Engineer: The target is a DUF995 domain-containing protein from Gammaproteobacteria, possibly a single domain of it: MSTRCRKRPGKNSCVLVFLLLAPLAAAQPENAVRLSTAAIKQRFADVCDKAEVQDAAGTRASNAWYADGSLVNRWSNGERSGTVTGQWYAEDGMRCVVILSGLPGAEGKKRCGPVYRVGADYFSINPDGSVHGIHRLTPMDEQGSNCAD

The starting design is an 82-residue minibinder: MEDEDEIYRKIFDTIDEAEEALEDGDLRRFERLMERLLELAERGYASSPNFRAARRKWRSVDRRDPRKLRGILELIFGLFPI

Computed backbone of the complex, before any changes:
Amino acid sequence: MSTRCRKRPGKNSCVLVFLLLAPLAAAQPENAVRLSTAAIKQRFADVCDKAEVQDAAGTRASNAWYADGSLVNRWSNGERSGTVTGQWYAEDGMRCVVILSGLPGAEGKKRCGPVYRVGADYFSINPDGSVHGIHRLTPMDEQGSNCAD
Amino acid sequence: MEDEDEIYRKIFDTIDEAEEALEDGDLRRFERLMERLLELAERGYASSPNFRAARRKWRSVDRRDPRKLRGILELIFGLFPI
Repeated sequence: MSTRCRKRPGKNSCVLVFLLLAPLAAAQPENAVRLSTAAIKQRFADVCDKAEVQDAAGTRASNAWYADGSLVNRWSNGERSGTVTGQWYAEDGMRCVVILSGLPGAEGKKRCGPVYRVGADYFSINPDGSVHGIHRLTPMDEQGSNCAD
Repeated sequence: MEDEDEIYRKIFDTIDEAEEALEDGDLRRFERLMERLLELAERGYASSPNFRAARRKWRSVDRRDPRKLRGILELIFGLFPI
């Protein structure tokens, strides 16, 4: 009988239940399916990707993801715009991107994160667990010209 | 007048140093680097919603929580608009 702290008469300790329900579910839809490494590689091969980055600026991007692992990103946030080139691959249940050009000072930087699917939408995830982007994927035509649209 | 590209490079270099400070647990150095980062961003991106959001979060963040501190770095400049 060493601790009166374990009894806590008169104190309600039921608050723990609330913390498990709300905040994390709002970050990812309840019916989200996490893509495996193989599914990421298959799903992002030769696709056009219209993305809405979940930043305060409302950045939008048009991405061309090539099966050979090359990537061309064209982004805009209404004040600035640019083109980023990079390489991508799938590893350990994550989509990884290495920047080659288009963000001065960021050359060689790598970012990896899981990808989730909800219906026809795909969700890329930031290192802190929040949603980075919401992606709509369509197959490339033979020339890939539909990615510039 | 390479100011846009030079400011951008300095911002990414400062982000790298700040990430190293977080990995080292050196929160005093992280704080100095964050203040430098916000000063650099003010010079080139004062009207940016991402910069303003990061500045607001920096004022209220628990400066002992590395995950939240990293979140501010990522918000500042949309490191991956991809």

Where does it sit?

Analyst: Every structure and binding outcome here is a prediction, with no measurement behind it. The binder's first helix lies along the target's L103–K109 stretch, its third helix meets the D55–A57 loop, and its fourth lies near R111 and P127. Its tail rests on target residues including N73, W75 and H132. Each variant is compared with the best design so far, the parent sequence.

Engineer: What does F to W at position 77, in the fourth helix, do?

Analyst: It is predicted to be neutral. F77 has no consistent partner, whereas the larger indole reaches the target's I99, K109 and R111. The binder's F80 loses I99 and R111, however, so the gain may just be a trade. The parent sequence stays.

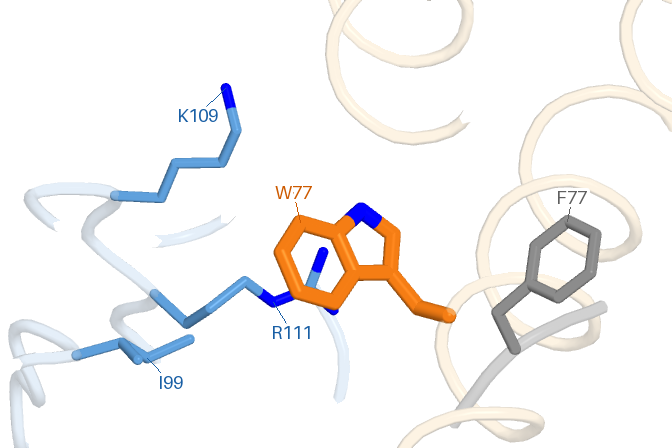
F to W at position 77 by target I99, K109 and R111, with the old binder laid onto the new pose, the old side chain gray, the new one orange and target residues blue. Here and below, any dashes link polar atoms that lie close in one sampled model; some don't hold up in repeat predictions, and the text doesn't count them.

Engineer: And D to L at position 5, in the first helix?

Analyst: The modelled interface deteriorates. D5 rests against the target's P104. Leucine might seem a natural partner for proline, but the variant cannot be placed reliably, leaving the cause unclear.

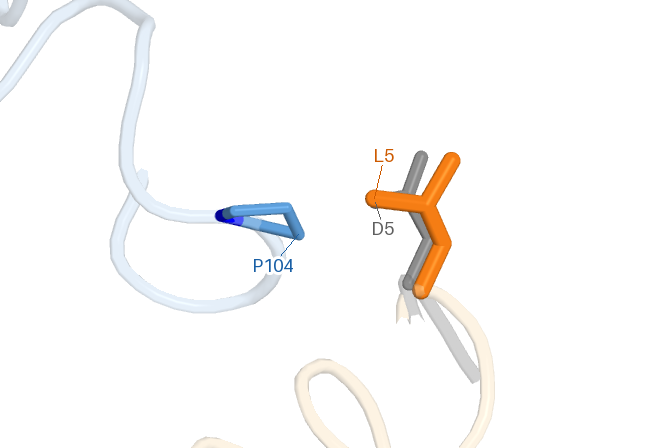
D to L at position 5, beside target P104.

Engineer: What about D to Y at position 16 in the first helix, with N to W at 50 and A to L at 53 in the third?

Analyst: Together they are predicted to diminish binding sharply. In the parent sequence, D16 forms a salt bridge with the target's K109, N50 hydrogen-bonds to the D55–A57 loop, and A53 grazes A56. Removing the charge and adding bulk could disrupt both patches, but the placement is uncertain and no single mutation can be blamed.

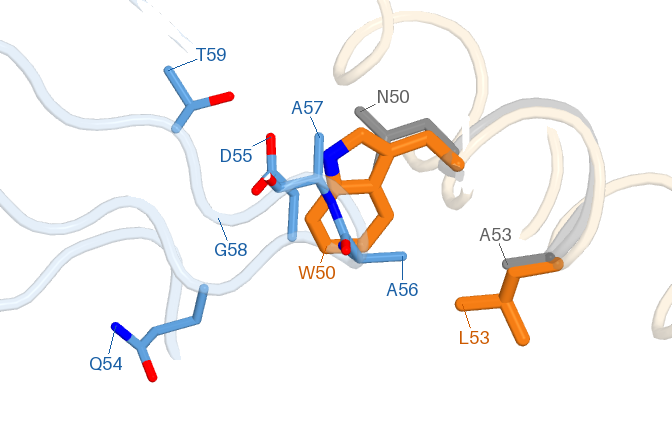
N to W at position 50 and A to L at 53 by target Q54–T59, with the variant laid onto the earlier pose.

Engineer: How does R to L at position 9, in the first helix, fare?

Analyst: It is predicted to be strongly deleterious. R9 lies against the target's P104 and pairs with E107. No dependable pose emerges with leucine, which may lack the reach and polar tip needed here.

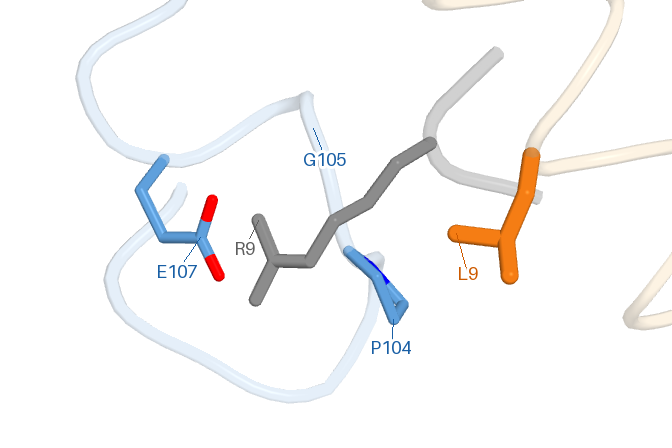
R to L at position 9, near target P104, G105 and E107.

Engineer: Next door, Y to K at position 8?

Analyst: This is predicted to impair binding. Y8 covers the target's L103 and P104. The variant's position is unresolved, but a charge plausibly suits that nonpolar patch poorly.

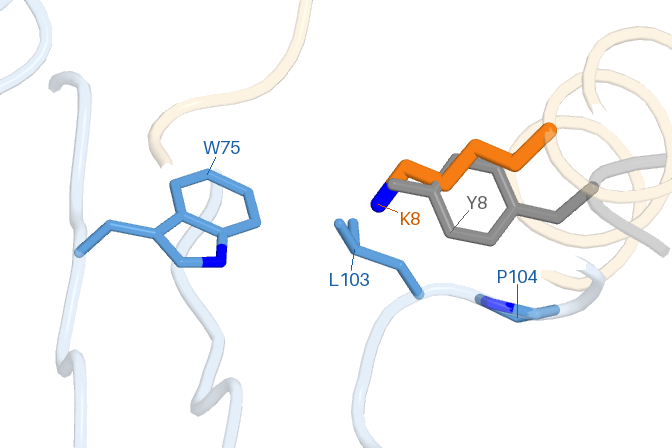
Y to K at position 8, near target W75, L103 and P104.

Engineer: And Y to M at position 8?

Analyst: The modelled interface improves. Methionine keeps L103 and P104 covered with a flexible, nonpolar chain. The tail also rearranges: P81 gains the target's T59 and I82 gains I99 and L103, although F80 loses contacts and P81 loses its hydrogen bond to N73. The benefit may therefore be indirect. M8 enters the parent sequence.

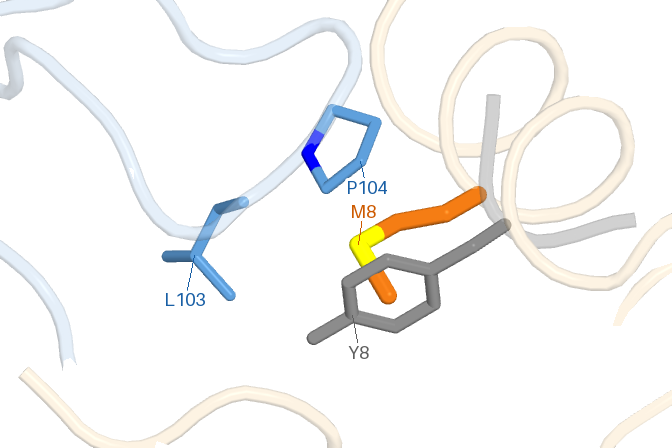
Y to M at position 8, beside target L103 and P104.

Engineer: What happens with R to N at position 9?

Analyst: It is predicted to impair binding severely. Asparagine still touches the target's P104 and hydrogen-bonds to the G105 backbone, but the E107 salt bridge disappears, as does the bond from binder S47 to target E79. Taken with leucine, this suggests that arginine's length and charge matter in this pose.

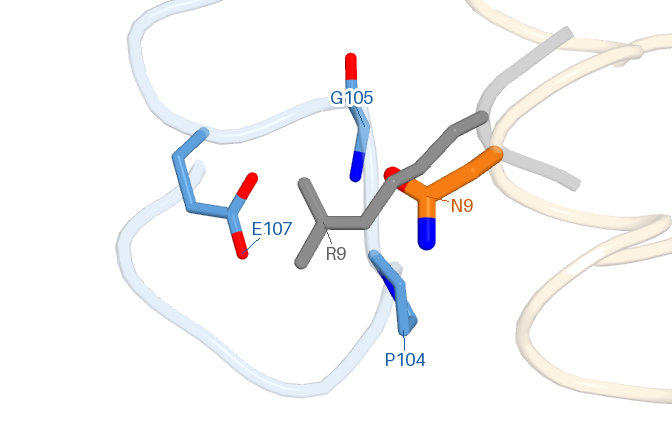
R to N at position 9, near target P104, G105 and E107.

Engineer: And F to V at position 77?

Analyst: The modelled interface deteriorates markedly. In this parent sequence F77 lies against the target's R111, which the short valine scarcely reaches. The binder's P49 and N50 also lose their hold on A56. A broad ring probably fills this space better.

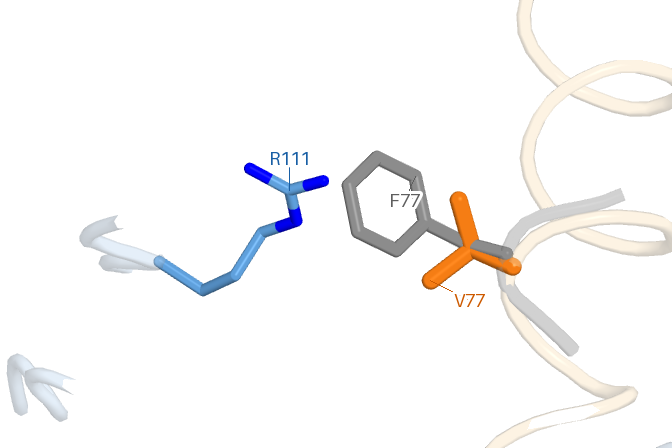
F to V at position 77, beside target R111.

Engineer: What does D to L at position 5 do now that M8 is present?

Analyst: It is predicted to be strongly deleterious. Leucine keeps the contact with the target's P104, but the binder shifts. Its S47 and P49 gain contacts along Q54–A56, while R9 loses E107 and Y45 loses R80. Both leucine variants suggest that extra hydrophobicity here is no help, though the local contact doesn't explain why.

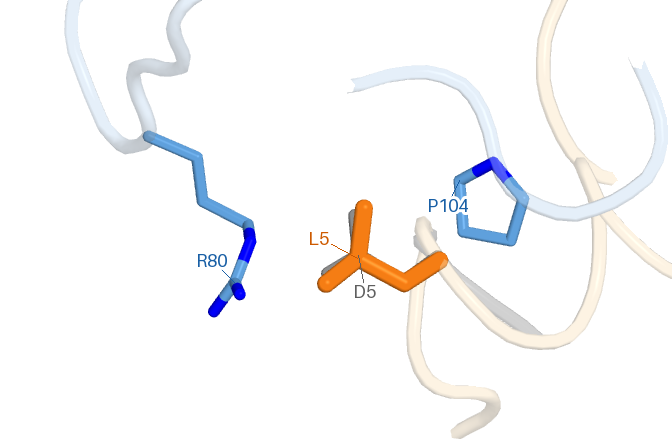
D to L at position 5 near target R80 and P104, with the old binder laid onto the new pose.

Engineer: Consider F to L at position 12 and E to R at 23, both in the first helix, with N to E at 50.

Analyst: The combination is predicted to diminish binding greatly, and yields no trustworthy pose. F12 normally spans the target's L103, G105, A106 and K109, while E23 has no regular partner. Leucine offers less surface, and E50 would put an acid beside the target's D55, where N50 hydrogen-bonds. Either could contribute, but the effects can't be separated.

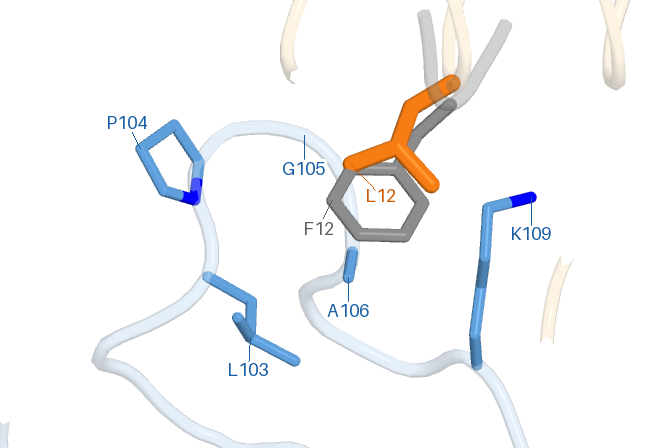
F to L at position 12, near target L103–A106 and K109.

Engineer: What about G to W at position 78, in the fourth helix?

Analyst: The modelled interface improves substantially. Glycine only brushes the target's D55, whereas tryptophan nestles against R111, C112, I125, N126, P127 and H132. The binder shifts, with E4 meeting the target's R80 and N50 hydrogen-bonding to N126. R9 gives up its E107 salt bridge, so that pair is dispensable in this pose, probably outweighed by the surface the indole buries. W78 is carried forward.

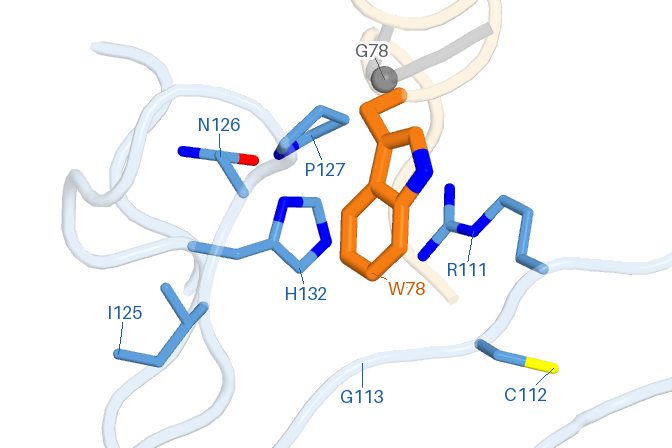
G to W at position 78 among target R111–G113, I125–P127 and H132, with the old binder laid onto the new pose.

Engineer: And E to D at position 74, in the same helix?

Analyst: The modelled interface is essentially unchanged. Both acids touch the target's P127, so the extra length seems unnecessary. The parent sequence keeps E74.

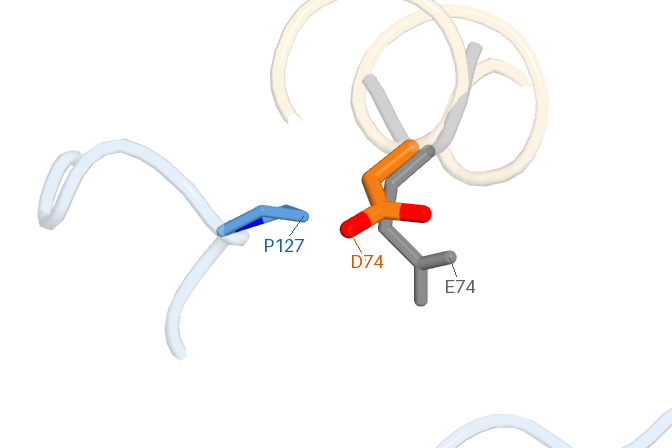
E to D at position 74, beside target P127.

Engineer: How about D to W at position 5, F to D at 77 and, in the tail, P to W at 81?

Analyst: This set is predicted to be highly deleterious. In the parent sequence, D5 touches the target's P104, F77 covers I99 and K109–R111, and P81 fits against T59 and W75. An acid at 77 sacrifices nonpolar surface, and the tryptophans may crowd their neighbours. With no reliable pose and simultaneous mutations, these remain guesses.

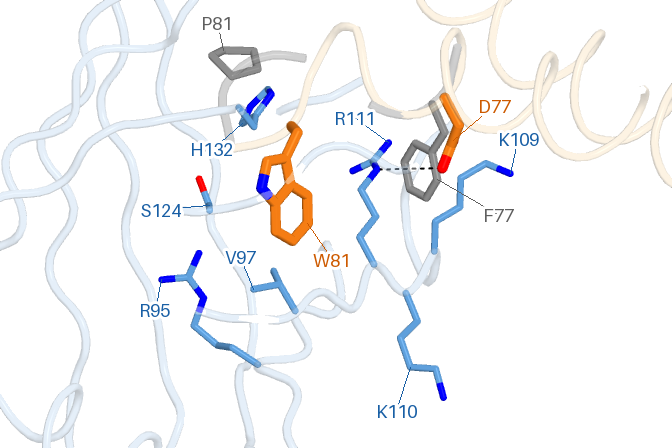
P to W at position 81 and F to D at 77, near target R95, V97, K109–R111, S124 and H132.

Engineer: Take E to D at position 4 in the first helix, S to H at 48 in the loop before the third, and F to W at 77.

Analyst: The trio is predicted to boost binding. D4 retains the salt bridge to the target's R80, and H48 leans on D55, which serine hardly reached. W77 keeps the phenylalanine's partners, adds L103, and hydrogen-bonds to the K110 backbone and, through its own backbone, to R111. W77 was neutral in the starting design, so it may benefit from the pose that came with W78, but the other mutations could equally contribute. All three join the parent sequence.

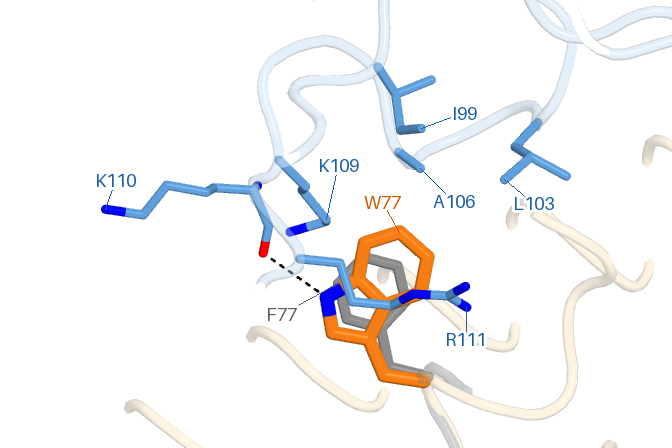
F to W at position 77, near target I99, L103, A106 and K109–R111.

Engineer: What does K to S at position 57, in the third helix, do?

Analyst: It is predicted to be neutral. Lysine only skims the target's D128 and serine has no lasting contact, so little seems at stake. K57 stays.

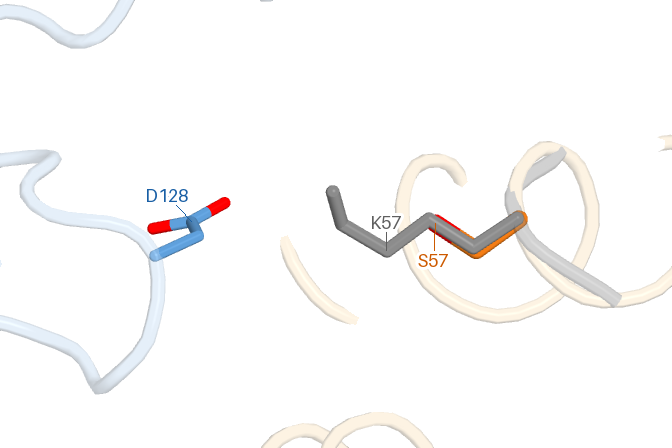
K to S at position 57, near target D128.

Engineer: And M to Y at position 8?

Analyst: Predicted binding holds about level. Either residue covers the target's L103 and P104, while neighbouring contacts reshuffle. Methionine's earlier advantage therefore seems to depend on context. M8 stays.

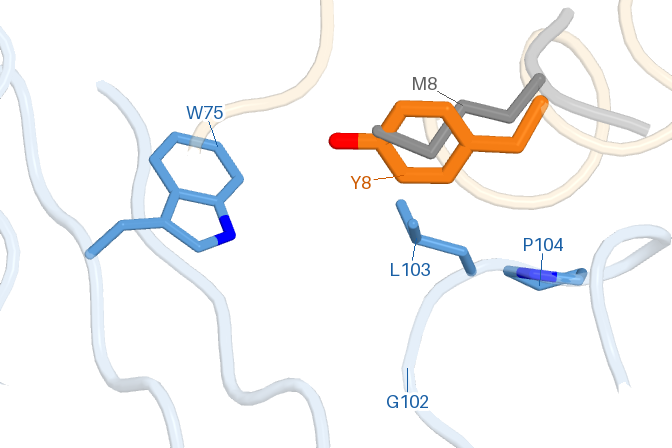
M to Y at position 8, near target W75 and G102–P104.

Engineer: Which design comes out best overall?

Analyst: The one carrying D4, M8, H48, W77 and W78. It has a confidently modelled interface and is predicted to bind far better than the start: MEDDDEIMRKIFDTIDEAEEALEDGDLRRFERLMERLLELAERGYASHPNFRAARRKWRSVDRRDPRKLRGILELIWWLFPI

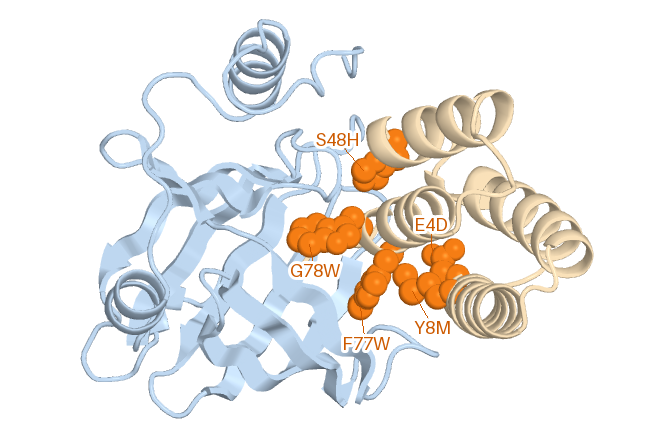
The final complex, with the target pale blue, the binder pale orange and side chains that differ from the start as orange spheres.

Engineer: So what does this target want from a binder?

Analyst: The predictions favor large aromatics on the fourth helix. Tryptophan at 78, against the target's R111–G113, P127 and H132, gives the clearest single gain, and an aromatic at 77 covers I99 and K109–R111. On the first helix they favor methionine or tyrosine at 8 over L103 and P104, and keeping D5 and R9. The best model also has F12 on the G105 loop, acids at 4 and 16 facing R80 and K109, N50 bonded to N126, and the F80–I82 tail making backbone hydrogen bonds, though these are not tested individually. Positions 57 and 74 tolerate the shorter residues tried. The predictions disfavor leucine at 5, lysine at 8, leucine or asparagine at 9, and a small side chain at 77.